# Antibody side-chain swaps against a glycosyl-hydrolase 97 domain protein

The target is a bacterial glycosyl-hydrolase 97 C-terminal oligomerisation domain-containing protein.

Target sequence: MNLLANPCREMIKSIPSIWDETVVLPPSEIGEVAVFARRSRHTWFLAILNGPSARTIRVPLSFLGPEPYNALLIRDNKDSTAAVNIEKTVLKRDDSPVIELHEGGGFIARFSRK

Starting antibody Fv, numbered sequentially along each chain: VH: QVQLQQSGPGLVKPSGTLSLTCAVSGASSIRRGELSWVRQSPGRGLEWIGGIYFAGITNYSPSLKSRVTMSVDQPKNQFSLHLTSVTAADTAVYYCAREADDDTYWGQGTLVTVSS VL: DIQLTQSPSSLSVSVGDRVTITCRASQAISKYIAWYQQKPGKAPKLLLYAVDYLDSGVPSRFSGSGSGTDFTLTISSLQPEDFATYYCQHQNNNDFFGGGTKVEIK

The predicted pose of the binder on its target:
Amino acid sequence: MNLLANPCREMIKSIPSIWDETVVLPPSEIGEVAVFARRSRHTWFLAILNGPSARTIRVPLSFLGPEPYNALLIRDNKDSTAAVNIEKTVLKRDDSPVIELHEGGGFIARFSRK
Amino acid sequence: QVQLQQSGPGLVKPSGTLSLTCAVSGASSIRRGELSWVRQSPGRGLEWIGGIYFAGITNYSPSLKSRVTMSVDQPKNQFSLHLTSVTAADTAVYYCAREADDDTYWGQGTLVTVSS
Amino acid sequence: DIQLTQSPSSLSVSVGDRVTITCRASQAISKYIAWYQQKPGKAPKLLLYAVDYLDSGVPSRFSGSGSGTDFTLTISSLQPEDFATYYCQHQNNNDFFGGGTKVEIK
């Protein structure tokens, strides 16, 4: 198994390690999937590291503040190992996006506001 | 206070390489935001060329992917566009852009003409 | 790839008019539409994002709506500074732009 071939895993490794707050989120399951969020000032990063089984999970965004956040979502491209899908939208703390994860896949998002 | 200043030649010969640089001032780190290049040809619309996202991820327009490279010089707070094998169809006004902290900033635009 | 078709390509209007510009996507998209304003010789300026969220400092006479494949930018009462070209943009993957709508003085 080549867990290091996933672009999302490489992006997660490059995120700075100094944070104001880190939260392990409820969908996390040891040995199966890690879901965590980290905050620096008013910016949140959400990261998901999936294990060997494909899965679909719902991730509550209740860690966000009450205002809308500009969200940049990055996930593996289903059709190309060298590409990612990039989505720009607005998400709020009451949202619970559904994330599809391939075997050994991942997901990363940045939530920002002023 | 954030400003994007473009530089680079406005005339490029056919089959040559178009190279532009965008210098970002008034921001502590160029890497906190997303960086992109957009062009606009006469009488056509805006065309996205590519972007550099956080963690160094790049994505390029499918139609230009084989000829385009973007890079970041973080110590200089600059990012660059290189488009190879240019033709007259690449004549356009080129803009750099940066999205950071819910604001979008644009360079002044550079008309690049591809002509012998 | 998602293609965006704007209509009309141009409008001749007067100050005070209500202006409606449409953007049609080649397939259903969710909330990934932005609108930009561009004046001659200037870079584009973001007006709205995520269909209907106004960018900071944008006057409330600008509004957006739509879902699925059909999206609309509305200027409720056109002001002299609103004569410009307007672009929609899909903000998913490749950030494609529509062809533009030029709003001109009658």

All structures and binding effects described here come from computation rather than measurement.

## Heavy-chain F54N; light-chain Y53D and D95Y

With heavy-chain F54N and light-chain Y53D and D95Y, predicted binding is greatly reduced, so the starting antibody remains the incumbent. Its heavy-chain Phe54 rests in a largely hydrophobic target patch of Phe45, Leu72, Ile74, Ile108 and Arg110, which probably suits polar asparagine poorly. Light-chain Tyr53 meets target Pro68 and Val90, so its loss may also matter.

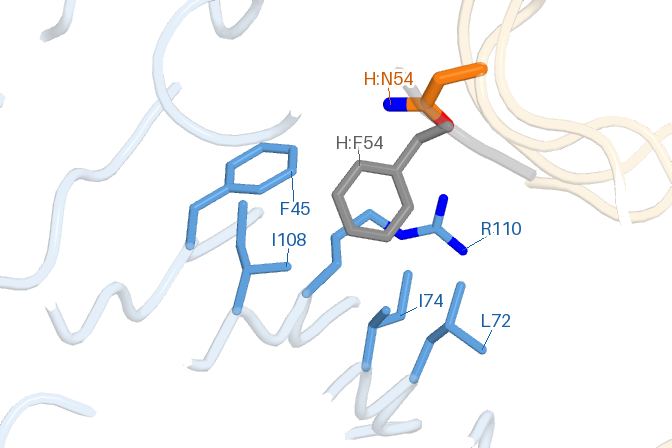
Heavy-chain F54N laid onto the earlier pose, with the old side chain gray, the new orange, and target Phe45, Leu72, Ile74, Ile108 and Arg110 blue. Only one of the repeated predictions is pictured each time, with dashes for its possible hydrogen bonds; the text goes by what most predictions agree on, which may be fewer bonds.

## Heavy-chain R32L and I57V; light-chain S30N

Together, heavy-chain R32L and I57V and light-chain S30N are predicted to boost binding. Heavy-chain Arg32 only grazes target Thr43 and Arg110, whereas leucine lies against target Pro16 and may relieve charge repulsion. Heavy-chain Val57 keeps target Met11 and adds Ile86. Light-chain Asn30, replacing a disengaged serine, hydrogen-bonds to target Thr89 and the Lys88 backbone. All three swaps are carried forward.

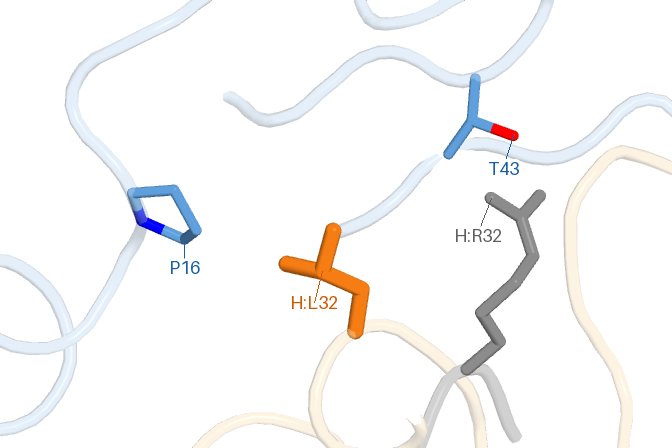
Heavy-chain R32L beside target Pro16 and Thr43.

## Heavy-chain Y53E; light-chain Y53K and N92G

The design with heavy-chain Y53E and light-chain Y53K and N92G is far inferior by the score and is discarded. The incumbent's heavy-chain Tyr53 covers target Leu72, Ile86 and Lys88, while light-chain Tyr53 touches target Pro68. Placing charges against nonpolar surfaces is plausibly costly, though no reliable structure emerges to show it.

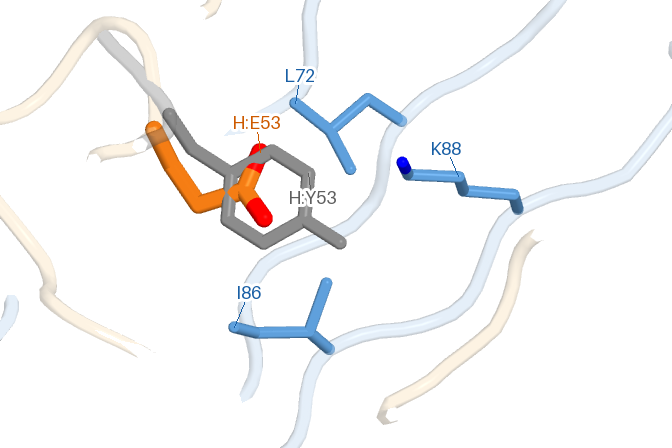
Heavy-chain Y53E with target Leu72, Ile86 and Lys88.

## Heavy-chain Y53F and F54M; light-chain N93W

Predicted binding is essentially unchanged by heavy-chain Y53F and F54M with light-chain N93W, and the incumbent stays. The antibody shifts: heavy-chain Phe53 meets target Leu72, Ile74 and Arg110, formerly covered by heavy-chain Phe54, whose replacement meets target Ile15 and Phe45. Light-chain position 93 trades a hydrogen bond to the target Ile86 backbone for packing against Leu72 and Lys88. The patch apparently accepts alternative hydrophobic arrangements.

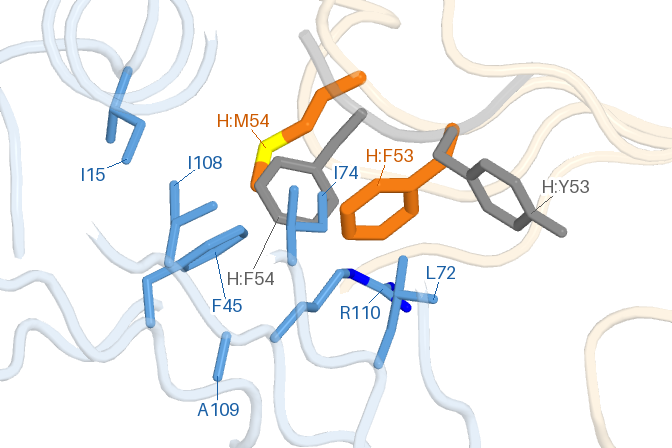
Heavy-chain F54M and Y53F with target Ile15, Phe45, Leu72, Ile74 and Arg110.

## Heavy-chain G33R and Y53H; light-chain N92D

Heavy-chain G33R and Y53H with light-chain N92D are predicted to be severely damaging and are dropped. Heavy-chain Gly33 lies near target Arg110, where another arginine could bring crowding and repulsion. Histidine may also cover target Leu72 and Ile86 less well than tyrosine. The new complex is too uncertain to confirm either idea.

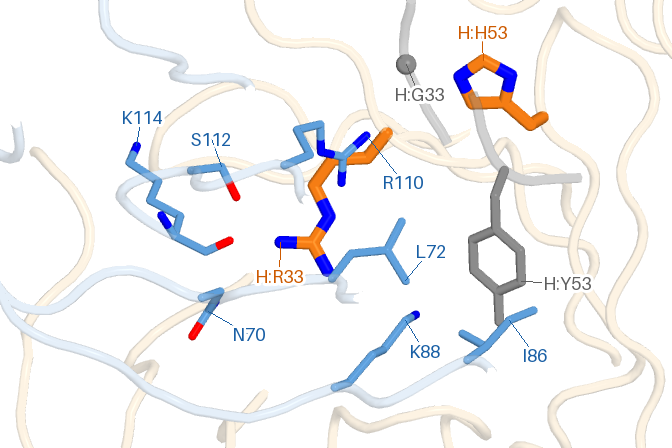
Heavy-chain Y53H and G33R laid onto the earlier pose, near target Leu72, Ile86 and Arg110.

## Heavy-chain Y53K and E99D; light-chain Y32I

By the model, heavy-chain Y53K and E99D plus light-chain Y32I make the antibody much less likely to bind. The new lysine would sit beside the target's like-charged Lys88, and isoleucine removes a ring spanning target Asn70, Lys88, Thr89 and Val90. Heavy-chain Glu99 only brushes target Arg110, so its shortening is harder to interpret. The incumbent stands.

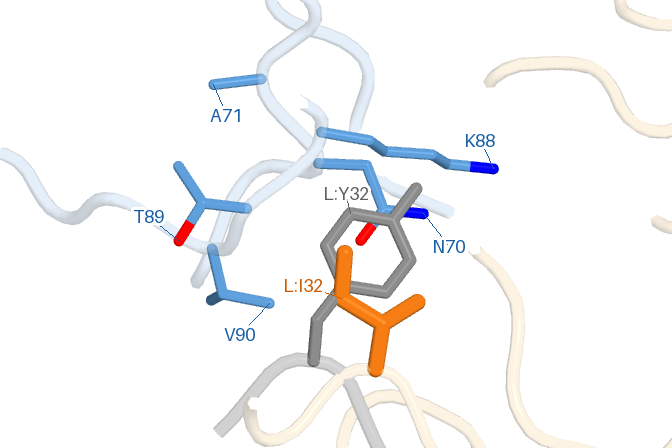
Light-chain Y32I with target Asn70, Lys88, Thr89 and Val90.

## Heavy-chain F54N and N59Y; light-chain Y32T

Combining heavy-chain F54N and N59Y with light-chain Y32T is predicted to diminish binding sharply, and none is kept. Small polar groups replace the rings facing the target's Phe45 patch and its Lys88–Val90 strand, probably sacrificing packing. Heavy-chain Asn59 scarcely reaches target Ile86, and no dependable structure shows what tyrosine does there.

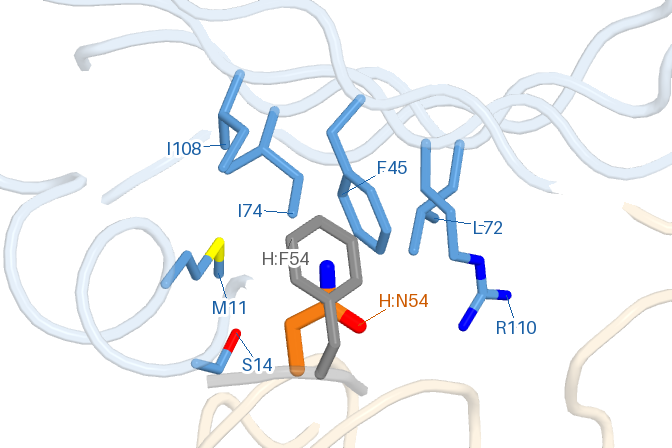
Heavy-chain F54N amid target Phe45, Leu72, Ile74, Ile108 and Arg110.

## Heavy-chain Y53F and D101T; light-chain Y53S

Predicted binding is greatly reduced by heavy-chain Y53F and D101T with light-chain Y53S, leaving the incumbent in place. Because Y53F is tolerated in an earlier combination, suspicion falls on its companions. Serine removes the ring against target Pro68, and threonine removes a negative charge loosely adjoining target Ser40, Arg41 and Thr43.

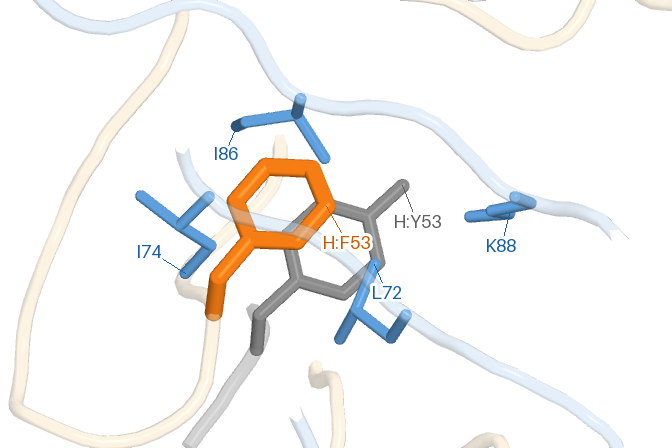
Heavy-chain Y53F with target Leu72, Ile74, Ile86 and Lys88.

## Heavy-chain S29Y, Y53L and V57I

The design carrying heavy-chain S29Y, Y53L and V57I is superior by the score and becomes the incumbent. Heavy-chain Leu53 keeps target Leu72 and Ile86 and exchanges Lys88 for Ile74, suggesting that this nonpolar site needs no ring. Heavy-chain Tyr29 reaches target Ile18, where serine has no steady partner, and heavy-chain Leu32 moves from target Pro16 to Ile18. The restored heavy-chain Ile57 touches target Leu4 instead of Met11 and Ile86. No swap can be credited alone.

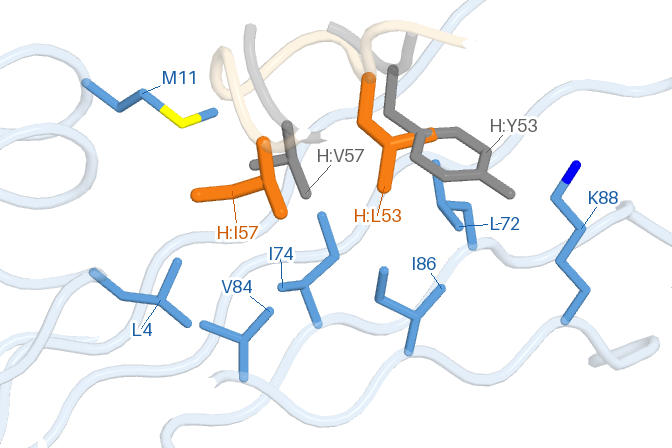
Heavy-chain V57I and Y53L with target Leu4, Met11, Leu72, Ile74 and Ile86.

## Heavy-chain Y29F and D102K; light-chain Y32F

Heavy-chain Y29F and D102K with light-chain Y32F are predicted to be strongly damaging and are set aside. Heavy-chain Asp102 forms a salt bridge with target Arg113 and a backbone hydrogen bond to Lys114, so charge reversal is the likeliest cause. The other swaps merely remove hydroxyls from rings near target Ile18 and Val90.

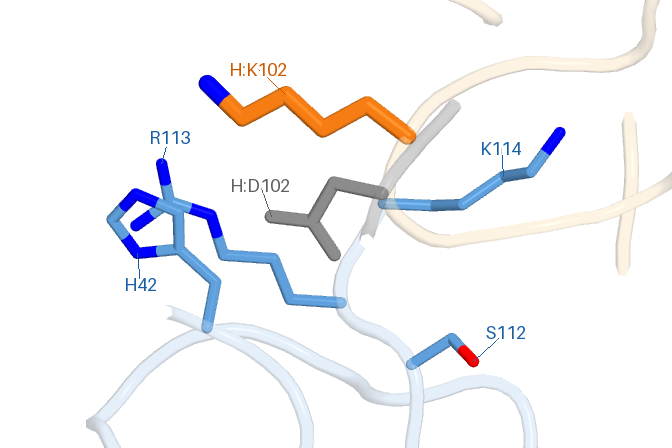
Heavy-chain D102K beside target His42, Ser112, Arg113 and Lys114.

## Heavy-chain L53E and D102G; light-chain N92G

With heavy-chain L53E and D102G and light-chain N92G, predicted binding is reduced, and the incumbent holds. Heavy-chain Glu53 gains a salt bridge to target Lys88 but gives up Ile74 and Ile86, while heavy-chain Glu34 loses its bridge to target Arg110. Heavy-chain Gly102 only skims target Arg113 and Lys114, and light-chain Gly92 makes no lasting contact. The new ion pair apparently cannot repay these losses.

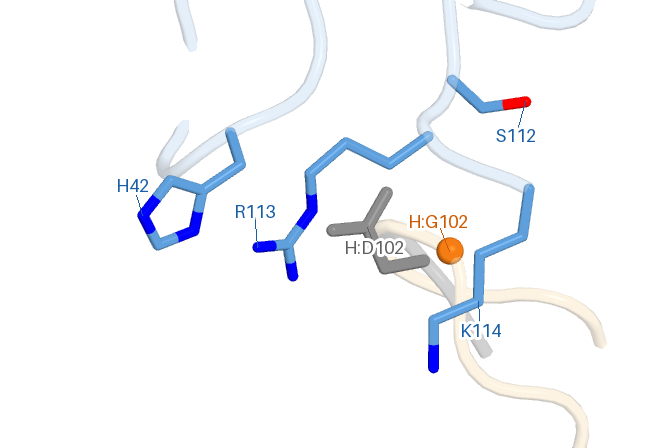
Heavy-chain D102G with target His42, Ser112, Arg113 and Lys114.

## Heavy-chain E34K; light-chain Y49G and Y53M

An antibody bearing heavy-chain E34K and light-chain Y49G and Y53M is far less likely to bind, by the model, and is not retained. The incumbent's heavy-chain Glu34 pairs with target Lys88 and Arg110, so lysine probably turns attraction into repulsion. The light-chain swaps also remove rings resting against target Lys114 and Pro68.

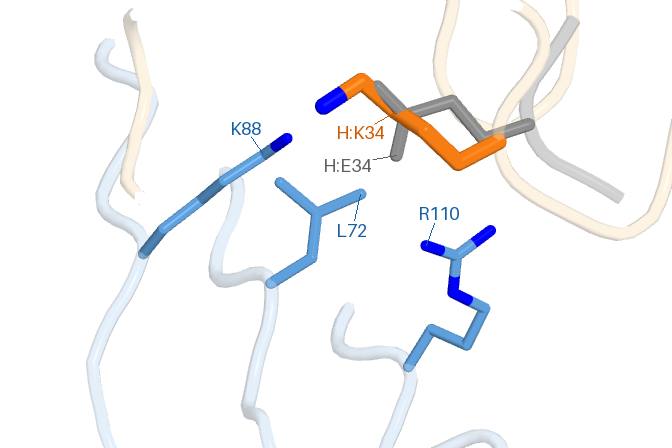
Heavy-chain E34K laid onto the earlier pose, with target Leu72, Lys88 and Arg110.

## Heavy-chain G33L and L53I; light-chain Y53E

Heavy-chain G33L and L53I with light-chain Y53E give a design far inferior by the score, so the incumbent remains. Leucine in place of glycine may crowd target Arg110, and glutamate would put a charge beside target Pro68. Isoleucine stays hydrophobic, but its different branching could fit target Leu72, Ile74 and Ile86 less well.

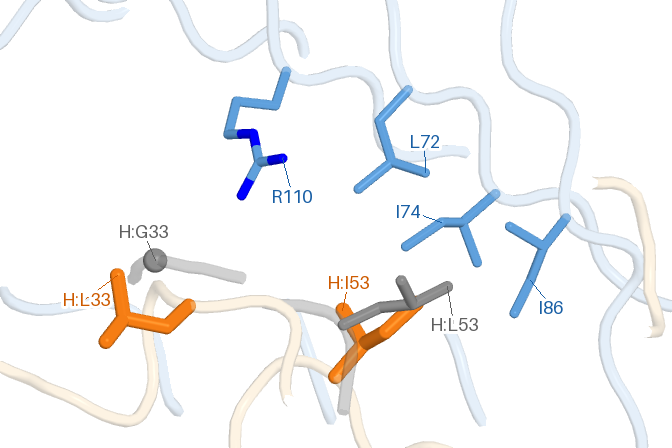
Heavy-chain L53I and G33L with target Leu72, Ile74, Ile86 and Arg110.

## Heavy-chain R31H and D102Q; light-chain N94D

The swaps heavy-chain R31H and D102Q and light-chain N94D are predicted to diminish binding greatly and are discarded. Heavy-chain Arg31 only grazes target Glu10, and light-chain Asn94 has no stable partner. This points tentatively to D102Q, since neutral glutamine cannot maintain the salt bridge to target Arg113.

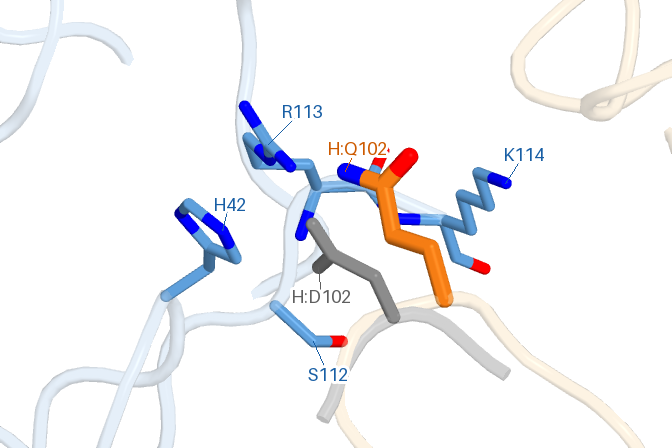
Heavy-chain D102Q laid onto the earlier pose, beside target His42, Ser112, Arg113 and Lys114.

## Light-chain Y32F, N92G and N93L

Light-chain Y32F, N92G and N93L are jointly predicted to be advantageous and enter the incumbent. As the antibody repositions, these previously marginal positions engage: light-chain Phe32 lies against target Tyr69, Asn70 and Val90, the light-chain Gly92 backbone hydrogen-bonds to target Lys88, and light-chain Leu93 covers target Ile86, Glu87 and Lys88. These gains seem to outweigh losses elsewhere, including a salt bridge between heavy-chain Asp101 and target Arg41. Y32F and N92G both occur in rejected designs, so a combination's result need not apply to each member.

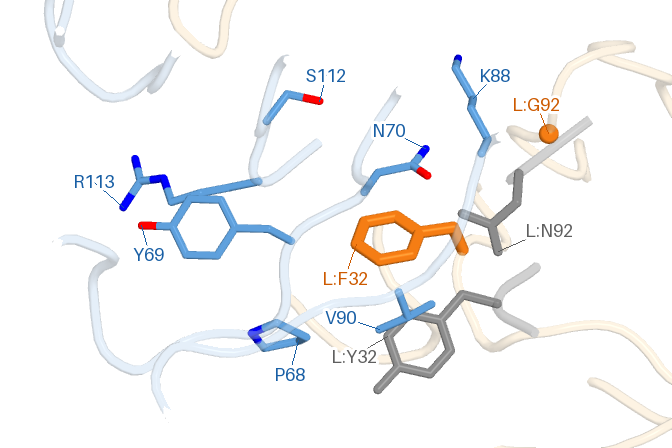
Light-chain Y32F and N92G with target Tyr69, Asn70, Lys88 and Val90.

## Heavy-chain L32P and D101Y; light-chain L93A

Predicted binding is sharply reduced by heavy-chain L32P and D101Y with light-chain L93A, and none is adopted. Heavy-chain Leu32 nestles among target Ile15, Ile18, Trp19 and Phe45, with a backbone hydrogen bond to Arg110; proline, rigid and lacking an amide hydrogen, could disrupt both. Tyrosine may break heavy-chain Asp101's hydrogen bond to target Ser40, and alanine would cover less of the target's Ile86–Lys88 strand.

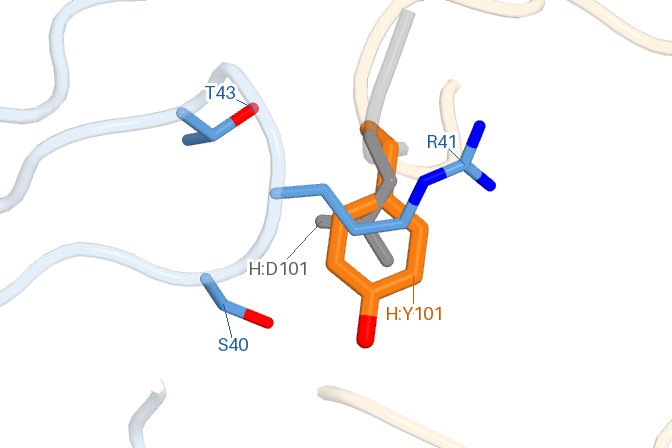
Heavy-chain D101Y with target Ser40, Arg41 and Thr43.

## The accumulated swaps

The best design overall carries heavy-chain S29Y, R32L and Y53L and light-chain S30N, Y32F, N92G and N93L. It is far superior to the starting antibody by the score, although its interface is predicted with only moderate confidence.

Final sequence: VH: QVQLQQSGPGLVKPSGTLSLTCAVSGASYIRLGELSWVRQSPGRGLEWIGGILFAGITNYSPSLKSRVTMSVDQPKNQFSLHLTSVTAADTAVYYCAREADDDTYWGQGTLVTVSS VL: DIQLTQSPSSLSVSVGDRVTITCRASQAINKFIAWYQQKPGKAPKLLLYAVDYLDSGVPSRFSGSGSGTDFTLTISSLQPEDFATYYCQHQGLNDFFGGGTKVEIK

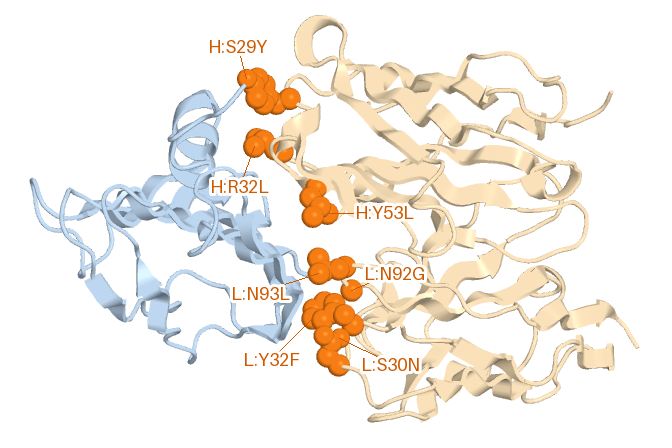
The whole final complex, with the target pale blue, the antibody pale orange and side chains differing from the start as orange spheres.

## What the target asks of a binder

The predictions favor a hydrophobic center: heavy-chain Phe54 in the target patch around Phe45, Leu72 and Ile74, heavy-chain Leu53 beside it, and heavy-chain Tyr29 and Leu32 against the target's Ile15–Trp19 loop. On the light chain, they favor Phe32 against target Tyr69 and Val90, Gly92 and Leu93 along the target's Lys88 strand, and Tyr53 on target Pro68.

Around this center, they favor acids facing basic residues: heavy-chain Glu34 near target Lys88, heavy-chain Asp101 near target Arg41, and heavy-chain Asp102 against target Arg113.

They disfavor losing those acids or light-chain Tyr53, placing charged or small polar residues at heavy-chain positions 53 and 54, enlarging heavy-chain Gly33, putting proline at heavy-chain position 32, and removing the ring at light-chain position 32. Because every design changes several residues at once, each preference remains an inference from combinations.